# Designing a minibinder against a bacterial PTS EIIA type-2 domain-containing protein

Target sequence: MSFLARLRPELVHVAPPWRTFGATVTGLVDSLVSAGTLDAEVRDDAVRAVMTREDESSTALLDIGVGVPHARLAGLRQAVVALAVSRAGLYEPVPTVPVATVALVLSPPSATADHLRILTDIATLLRSPELRAALLAAPDADAALAALGTHARAIPSR

Starting binder: MSDFFGFDDDDDDADFAFTLVVLFKQLKVLLKALKSMEKNGDDDDIYNKVLEFAKKVIKKLEKMLSSENAETYIRIAKELQPL

Modelled complex:
Amino acid sequence: MSFLARLRPELVHVAPPWRTFGATVTGLVDSLVSAGTLDAEVRDDAVRAVMTREDESSTALLDIGVGVPHARLAGLRQAVVALAVSRAGLYEPVPTVPVATVALVLSPPSATADHLRILTDIATLLRSPELRAALLAAPDADAALAALGTHARAIPSR
Amino acid sequence: MSDFFGFDDDDDDADFAFTLVVLFKQLKVLLKALKSMEKNGDDDDIYNKVLEFAKKVIKKLEKMLSSENAETYIRIAKELQPL
Repeated sequence: MSFLARLRPELVHVAPPWRTFGATVTGLVDSLVSAGTLDAEVRDDAVRAVMTREDESSTALLDIGVGVPHARLAGLRQAVVALAVSRAGLYEPVPTVPVATVALVLSPPSATADHLRILTDIATLLRSPELRAALLAAPDADAALAALGTHARAIPSR
Repeated sequence: MSDFFGFDDDDDDADFAFTLVVLFKQLKVLLKALKSMEKNGDDDDIYNKVLEFAKKVIKKLEKMLSSENAETYIRIAKELQPL
């Protein structure tokens, strides 16, 4: 299952009020709980796991302003994904280099191949400057999802 | 113990390979930025913060490349380079 198939409008956030890495991760995790894709009982563990992983090394693709915070989380049955985009920037891992697009990935400990596939698919798709511009211009989650779907269908099968 | 892609299940080898690619791309951006800041005489405080971030990236890369499976991870990372 592709990362796009794991997204729904309630898991896509356009211009949220988040201005730090912690606020962005917390907001995205809370949206997974609200959408029923993550149990509320593991919410704190999910935030902590992502924060701990990011402390080891930044997941920011600095050249394109995309962050891919991620972690393995016990108790998940399948990988889950949530997305935020903001022209104002969501966080700044190093001065003068804002991250304006964040895709959060949580995967079961046993889903190693899926985890890598989801991360690489996100990074590959978001290398499209046309897609990134469309996401930042999107007025709402439905428009952002439509842009993702259009660009995913345009990718060659190789 | 699960050995998907020949990885040690305890170390999350998939994250290791993805992280290696991300760190190499970060380093390229950071080194270019530092070189530009030196030529332009930019704010020393900003320069030092960028330098400290680059040092963290280099330190993490050195640790990862010293691992017993470094050659396998480098091969996987080269296949992920288009990221």

Every structure and outcome here reflects a computer model's view of the interface, not a laboratory measurement.

## The first helix and its leading loop

The first candidate has threonine in place of Asp9, arginine in place of Thr19 and Lys25, and glutamate in place of Leu30. When these mutations are applied, binding should weaken sharply from that of the starting design, our incumbent. The model cannot place this binder confidently, so explanations are tentative. Arg19 puts a positive charge where threonine hydrogen-bonds to the target's Arg53, and Glu30 puts a negative one against its hydrophobic Leu62 and Val94.

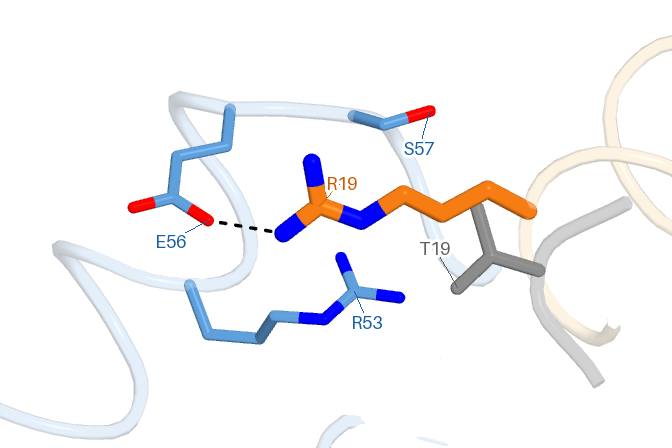
Arginine in place of Thr19 near target Arg53, Glu56 and Ser57, with old side chains gray, new ones orange and target residues blue in all close-ups. Only one of the repeated predictions is pictured each time, with dashes for its possible hydrogen bonds; the description keeps to bonds found in a majority of the models.

With arginine in place of Asp12 and Lys60, and histidine in place of Phe18, affinity will probably fall steeply. Phe18 rests against the target's His70, Leu119 and Thr120, while the smaller, more polar histidine keeps only Leu119. Arg60 gains a salt bridge to target Glu56, but Asp15 loses its links to target Arg53 and His70.

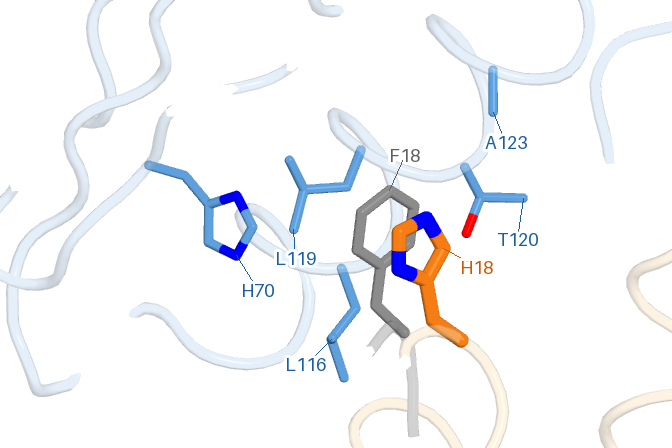
Histidine in place of Phe18, with target His70, Leu116, Leu119, Thr120 and Ala123.

The next candidate takes tyrosine in place of Phe5, proline in place of Phe16, tryptophan in place of Phe18 and arginine in place of Lys25, and its predicted affinity rises. Trp18 spreads across the target's Val68, His70, Leu116 and Leu119, and hydrogen-bonds to the Leu119 backbone, which phenylalanine cannot do. Where Lys25 sits near a like charge, target Arg127, Arg25 lies against target Leu61 and pairs with Asp63. Tyr5 and Pro16 make no lasting contact, so the other two are the likelier contributors, though neither is tested alone. All four carry forward in the new incumbent.

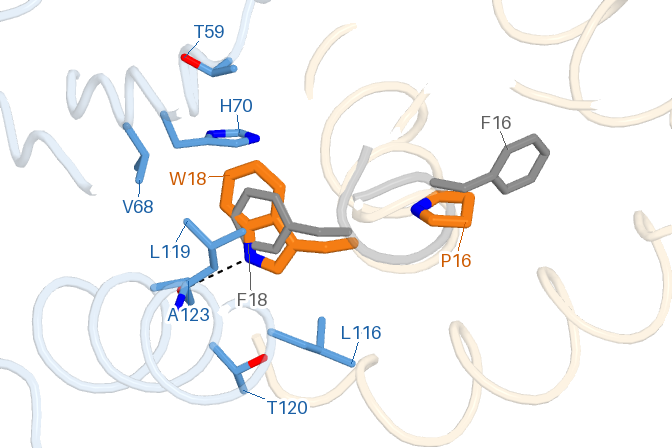
Tryptophan in place of Phe18 and proline in place of Phe16, with target Val68, His70, Leu116 and Leu119.

A candidate with isoleucine in place of Ala14, serine in place of Asp15 and methionine in place of Trp18 is predicted to bind far less well than the incumbent. Flexible Met18 holds none of the ring's contacts, and Ser15 only grazes target Leu116. Although Ile14 reaches target Leu119, the binder shifts, and Thr19 loses its hydrogen bond to target Arg53.

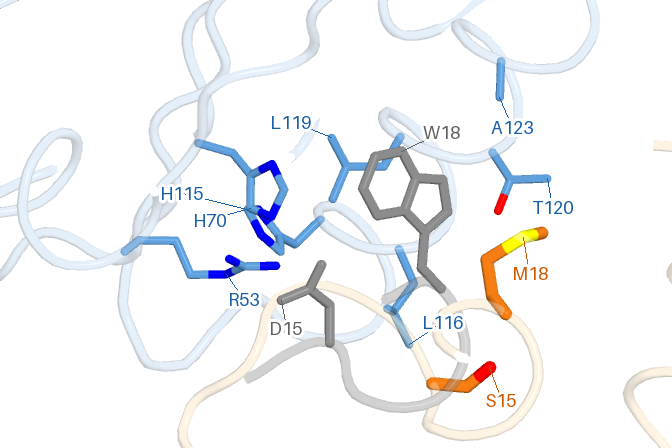
Methionine in place of Trp18 and serine in place of Asp15, with target Arg53, His70, Leu116 and Leu119.

## The second helix and the surrounding contacts

For predicted binding, methionine in place of Ala14, alanine in place of Phe53 and tyrosine in place of Lys60 are together harmful. The binder's Phe53 covers the target's Ser58, Pro93 and Val94, whereas alanine just brushes Val94. Met14 and Tyr60 find new packing, but it apparently cannot offset the missing ring and the loss of Trp18's backbone hydrogen bond.

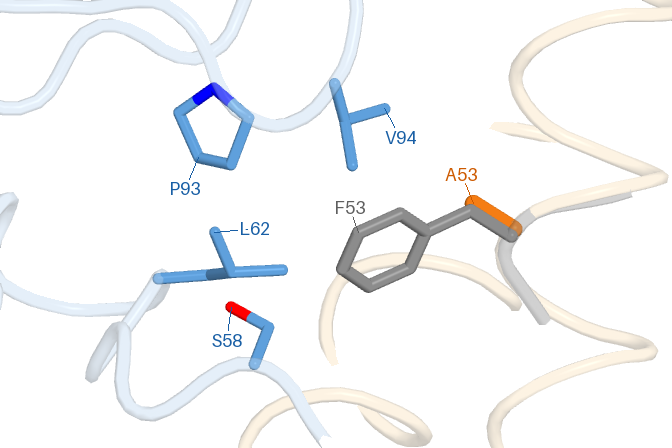
Alanine in place of Phe53, with target Ser58, Leu62, Pro93 and Val94.

When we apply glycine in place of Asp13, valine in place of Ala14, leucine in place of Val29 and phenylalanine in place of Leu83, binding should stay about the same. It looks like an even trade. Val14 picks up the target's Thr112 and Leu116, and Leu29 adds Val97. Meanwhile, Gly13 gives up a salt bridge to target Arg53, and Phe83 keeps target Ala123 but loses Thr120 and Arg127. The incumbent stays.

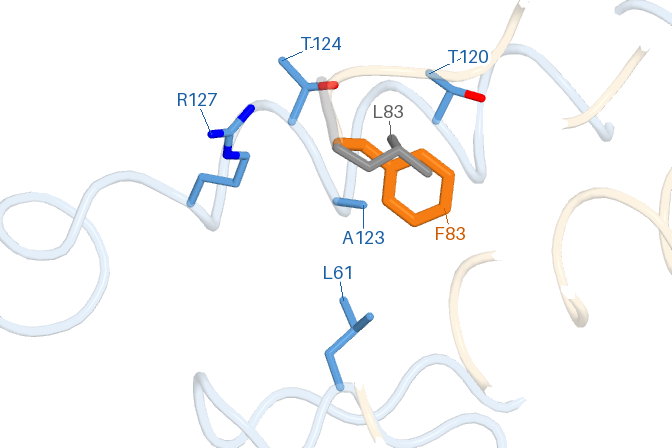
Phenylalanine in place of Leu83, with target Leu61, Thr120, Ala123, Thr124 and Arg127.

Given asparagine in place of Asp15, aspartate in place of Gln26, and tyrosine in place of Phe53 and Lys60, affinity will probably drop a long way. Gln26 hydrogen-bonds to the target's backbone at Ser58 and Ala60. The shorter aspartate bonds to the Leu62 backbone instead and brings its charge close to target Asp63, a likely repulsion. In the shifted complex Tyr53 hardly reaches the target, and Lys49 and Val50 come away from target Pro95 and Val94.

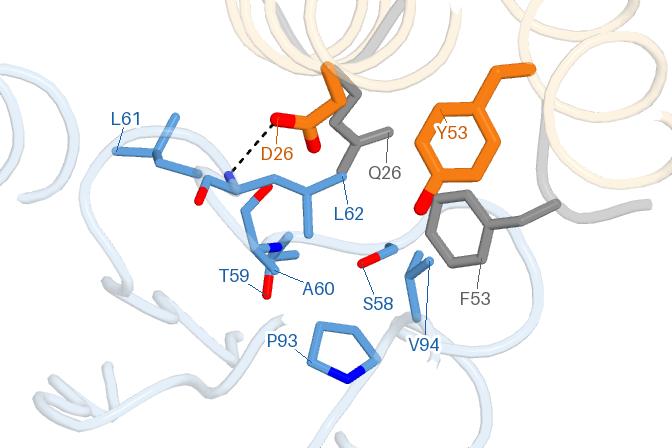
Aspartate in place of Gln26 and tyrosine in place of Phe53, with target Ser58, Ala60, Leu62, Pro93 and Val94.

Another candidate carries glutamate in place of Ser2 and Asp9, and arginine in place of Lys59, and its predicted affinity holds steady. None of these positions touches the target consistently before or after, which probably explains the indifference. Lys56 gains a hydrogen bond to the backbone of target Asp55, but the incumbent is kept.

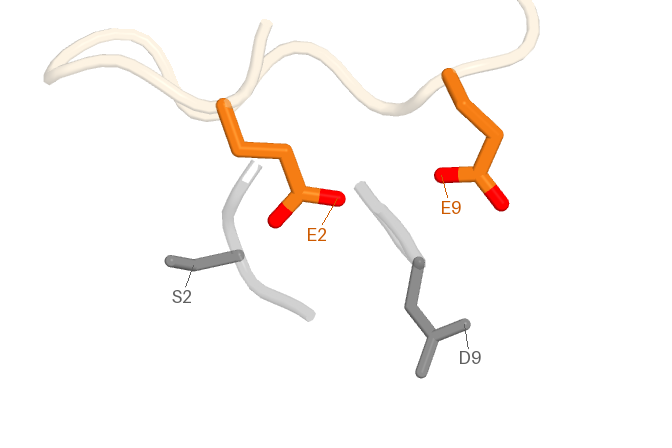
Glutamate in place of Ser2 and Asp9, with the old binder laid onto the new pose and no target residue close enough to draw.

## Facing the target loop from Ser58 to Asp63

The candidate with isoleucine in place of Val22, glycine in place of Arg25, phenylalanine in place of Lys49 and histidine in place of Phe53 is expected to trail the incumbent badly. No reliable binding position emerges. Glycine removes the side chain that pairs with target Asp63 and may loosen the helix, while histidine makes position 53 more polar, but the blame cannot be divided.

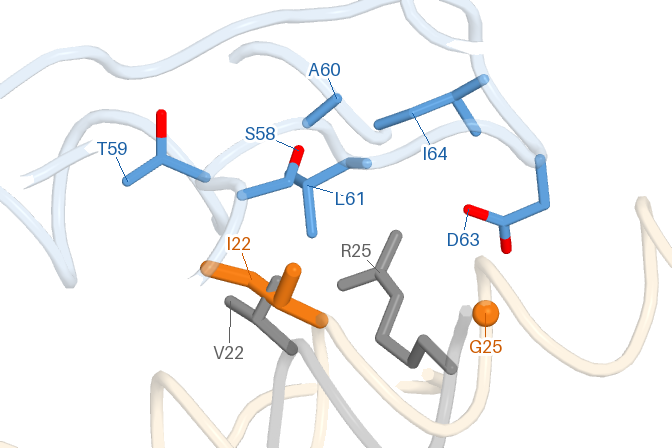
Isoleucine in place of Val22 and glycine in place of Arg25, with target Thr59, Leu61, Asp63 and Ile64.

Glutamine in place of Val22, valine in place of Phe53 and asparagine in place of Leu83 are very damaging to predicted binding. Val22 fits against the target's Thr59 and Leu61, but the longer, polar glutamine keeps only Leu61. Val53 retains just Val94 of its target patch, Asn83 has no stable contact, and Arg25 loses its salt bridge. Shedding hydrophobic packing in several places at once is a plausible cause.

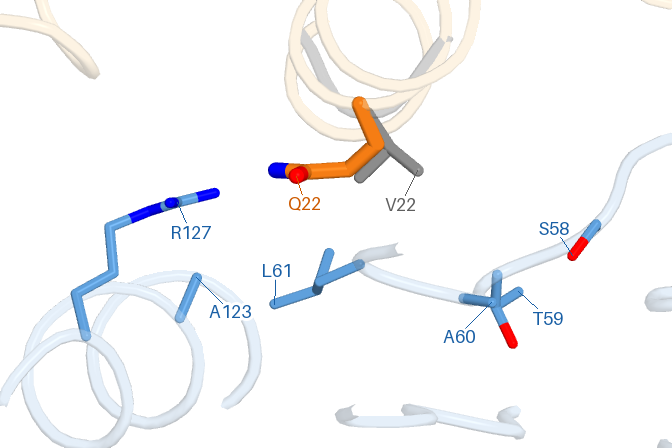
Glutamine in place of Val22, with target Ser58, Thr59, Ala60 and Leu61.

Once threonine goes in place of Trp18, glutamate in place of Gln26, proline in place of Val50 and methionine in place of Phe53, binding should be much weaker. The model settles on no trustworthy arrangement, so the new contacts are unknown. Both large interface rings are gone, glutamate lacks glutamine's hydrogen-bond donor, and proline may distort the second helix.

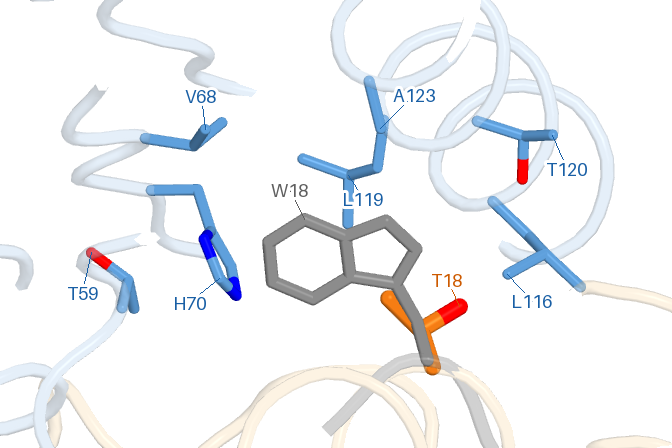
Threonine in place of Trp18, with the variant laid onto the earlier design's pose beside target Val68, His70, Leu116 and Leu119.

With aspartate in place of Thr19, methionine in place of Gln26 and glutamine in place of Pro82, affinity will probably decrease greatly. Again the complex is too uncertain to read. Methionine cannot reproduce Gln26's hydrogen bonds to the target backbone, which may matter. Aspartate might seem a natural partner for target Arg53, but this combination offers no evidence that it helps.

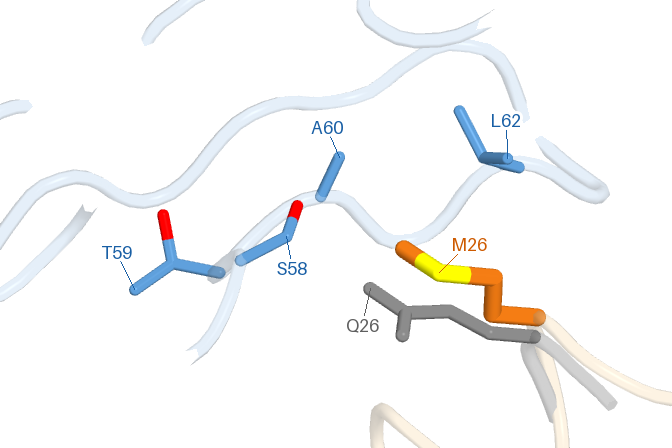
Methionine in place of Gln26, with target Ser58, Thr59, Ala60 and Leu62.

Here the binder receives alanine in place of Val22, tyrosine in place of Phe53 and asparagine in place of Pro82, and its predicted affinity falls heavily. Ala22 keeps target Thr59 but loses Leu61, and Tyr53 packs only against target Val94. Asn82 loses the backbone hydrogen bond to target Arg127. Trp18 moves toward target Leu61, perhaps into space left by valine, and gives up its bond to the Leu119 backbone.

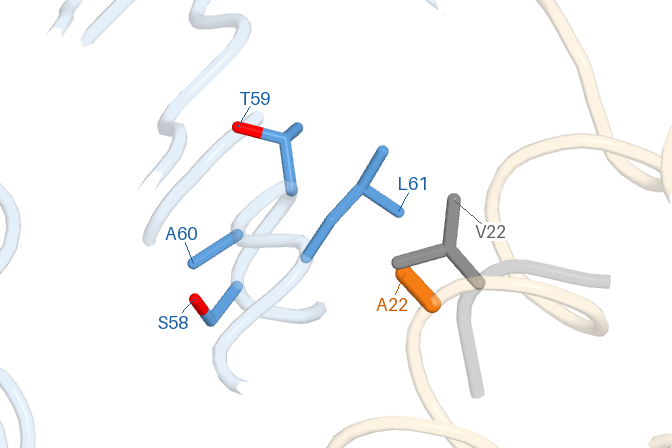
Alanine in place of Val22, with target Ser58, Thr59, Ala60 and Leu61.

## The binder's tail and the edges of the interface

A candidate with histidine in place of Asp15, tryptophan in place of Phe53, valine in place of Leu80 and phenylalanine in place of Leu83 is modelled as binding far worse than the incumbent. Trp53 keeps the same target partners as phenylalanine, so its contacts do not explain the drop. The trouble may lie elsewhere: Asp13 and Thr19 both let go of target Arg53, Pro82 loses target Arg127, and Phe83 finds no regular partner.

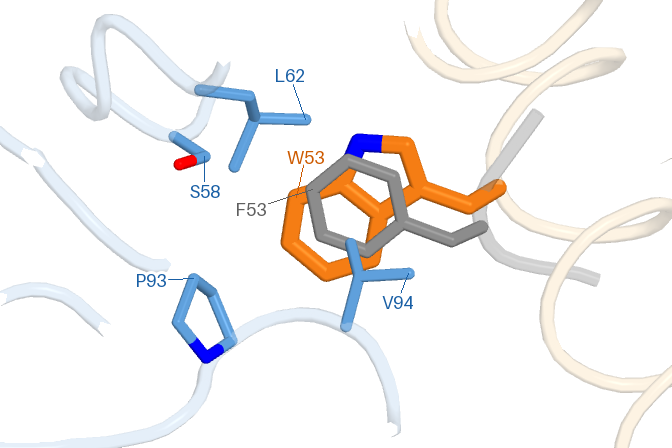
Tryptophan in place of Phe53, with target Ser58, Leu62, Pro93 and Val94.

For predicted binding, glutamate in place of Asp12, valine in place of Leu30, and phenylalanine in place of Leu80 and Leu83 make little difference. Val30 gives up most of leucine's packing on the target's Leu62 and Val94. In exchange, Phe80 meets target Leu116, Phe83 settles against target Leu61 and Ala123, and Phe53 extends to target Leu62. These changes seem to cancel, and the incumbent remains.

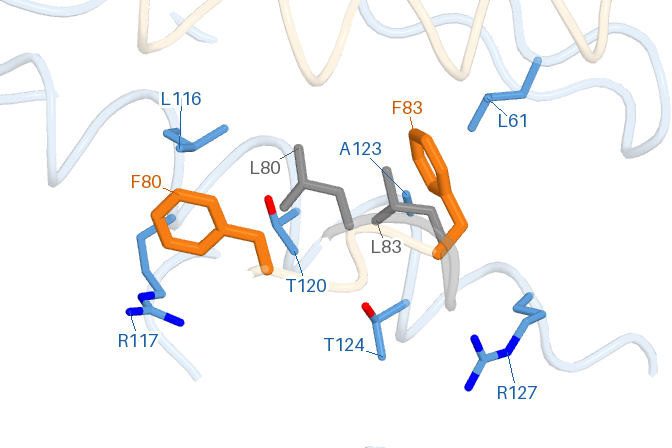
Phenylalanine in place of Leu80 and Leu83, with target Leu61, Leu116, Thr120, Ala123 and Arg127.

When glutamate is put in place of Ser2 and Asp15, and glutamine in place of Ala33, binding should strengthen. The incumbent's Asp15 merely lies against target Leu119. One carbon longer, Glu15 forms a salt bridge with the target's Arg53, hydrogen-bonds to His70, and packs against His70 and His115, while the binder's Asp13 releases Arg53. Glu2 makes no persistent contact and Gln33 only skims target Thr96 and Val97, so Glu15 is the likeliest contributor, although it is not isolated. This candidate becomes the incumbent, with all three mutations.

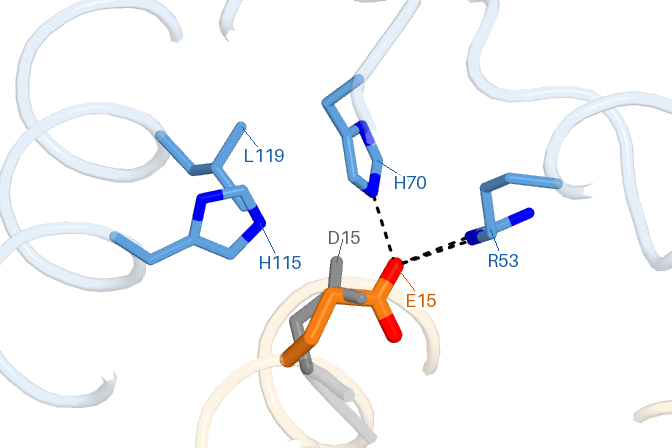
Glutamate in place of Asp15, with target Arg53, His70, His115 and Leu119.

With glutamate in place of Asp13, isoleucine in place of Val22, leucine in place of Ile46 and alanine in place of Leu80, affinity will probably decrease. Despite being larger, Ile22 keeps target Thr59 and loses Leu61. Glu15 and Trp18 also stop packing against target His70, suggesting that the first helix sits less snugly. Leu46 packs against target Pro95 and Gln33 bonds to target Thr96, apparently without making up the difference.

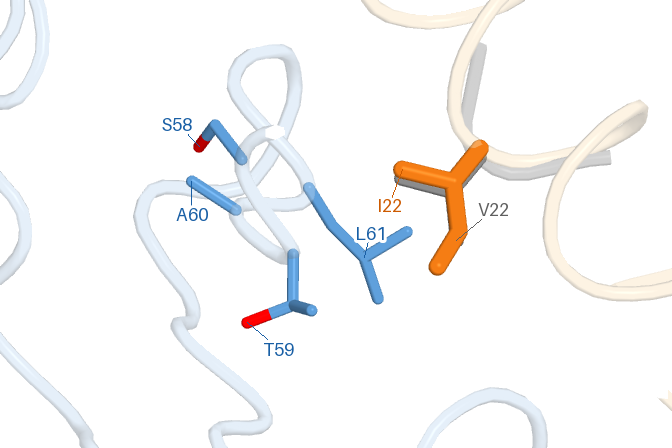
Isoleucine in place of Val22, with target Ser58, Thr59, Ala60 and Leu61.

## What this target wants from a binder

The best design overall is the incumbent carrying Glu2, Tyr5, Glu15, Pro16, Trp18, Arg25 and Gln33. It is predicted to bind better than the starting design, and its interface is modelled with confidence.

Final binder: MEDFYGFDDDDDDAEPAWTLVVLFRQLKVLLKQLKSMEKNGDDDDIYNKVLEFAKKVIKKLEKMLSSENAETYIRIAKELQPL

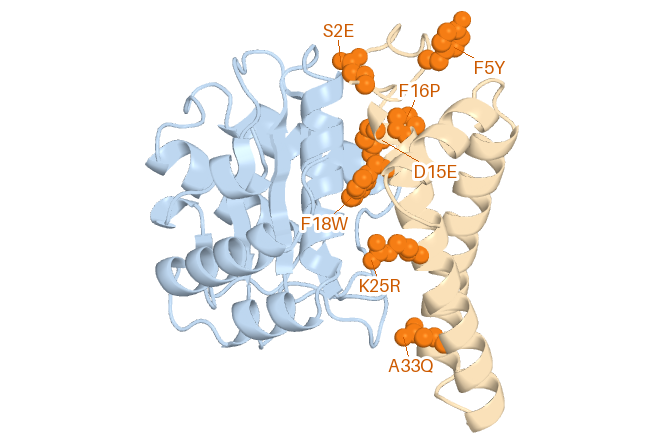
The whole final complex, with the target pale blue, the binder pale orange and side chains that differ from the start as orange spheres.

On the first helix, the predictions favor tryptophan at position 18, covering the target's Val68, His70 and Leu119 and donating a backbone hydrogen bond. Beside it, they favor long, acidic Glu15 for target Arg53 and His70, and small, polar Thr19 for Arg53. Along the target loop, they favor compact Val22 against Thr59 and Leu61, Arg25 opposite Asp63, and neutral Gln26 to bond with the backbone. Positions 29 and 30 suit hydrophobic side chains near target Leu62, with some freedom in size.

On the second helix, the preference is for Phe53 over the target's Ser58, Pro93 and Val94, supported by Lys49 and Val50, with Lys60 against target Ser57. Positions 2, 9 and 59 appear tolerant, and the tail can accommodate phenylalanine in some combinations.

The predictions argue against shrinking Trp18, replacing Val22, Gln26 or Phe53, and putting like charges next to target Arg53 or Asp63. Because every candidate combines mutations, these preferences are patterns across designs and remain unproven for any single residue.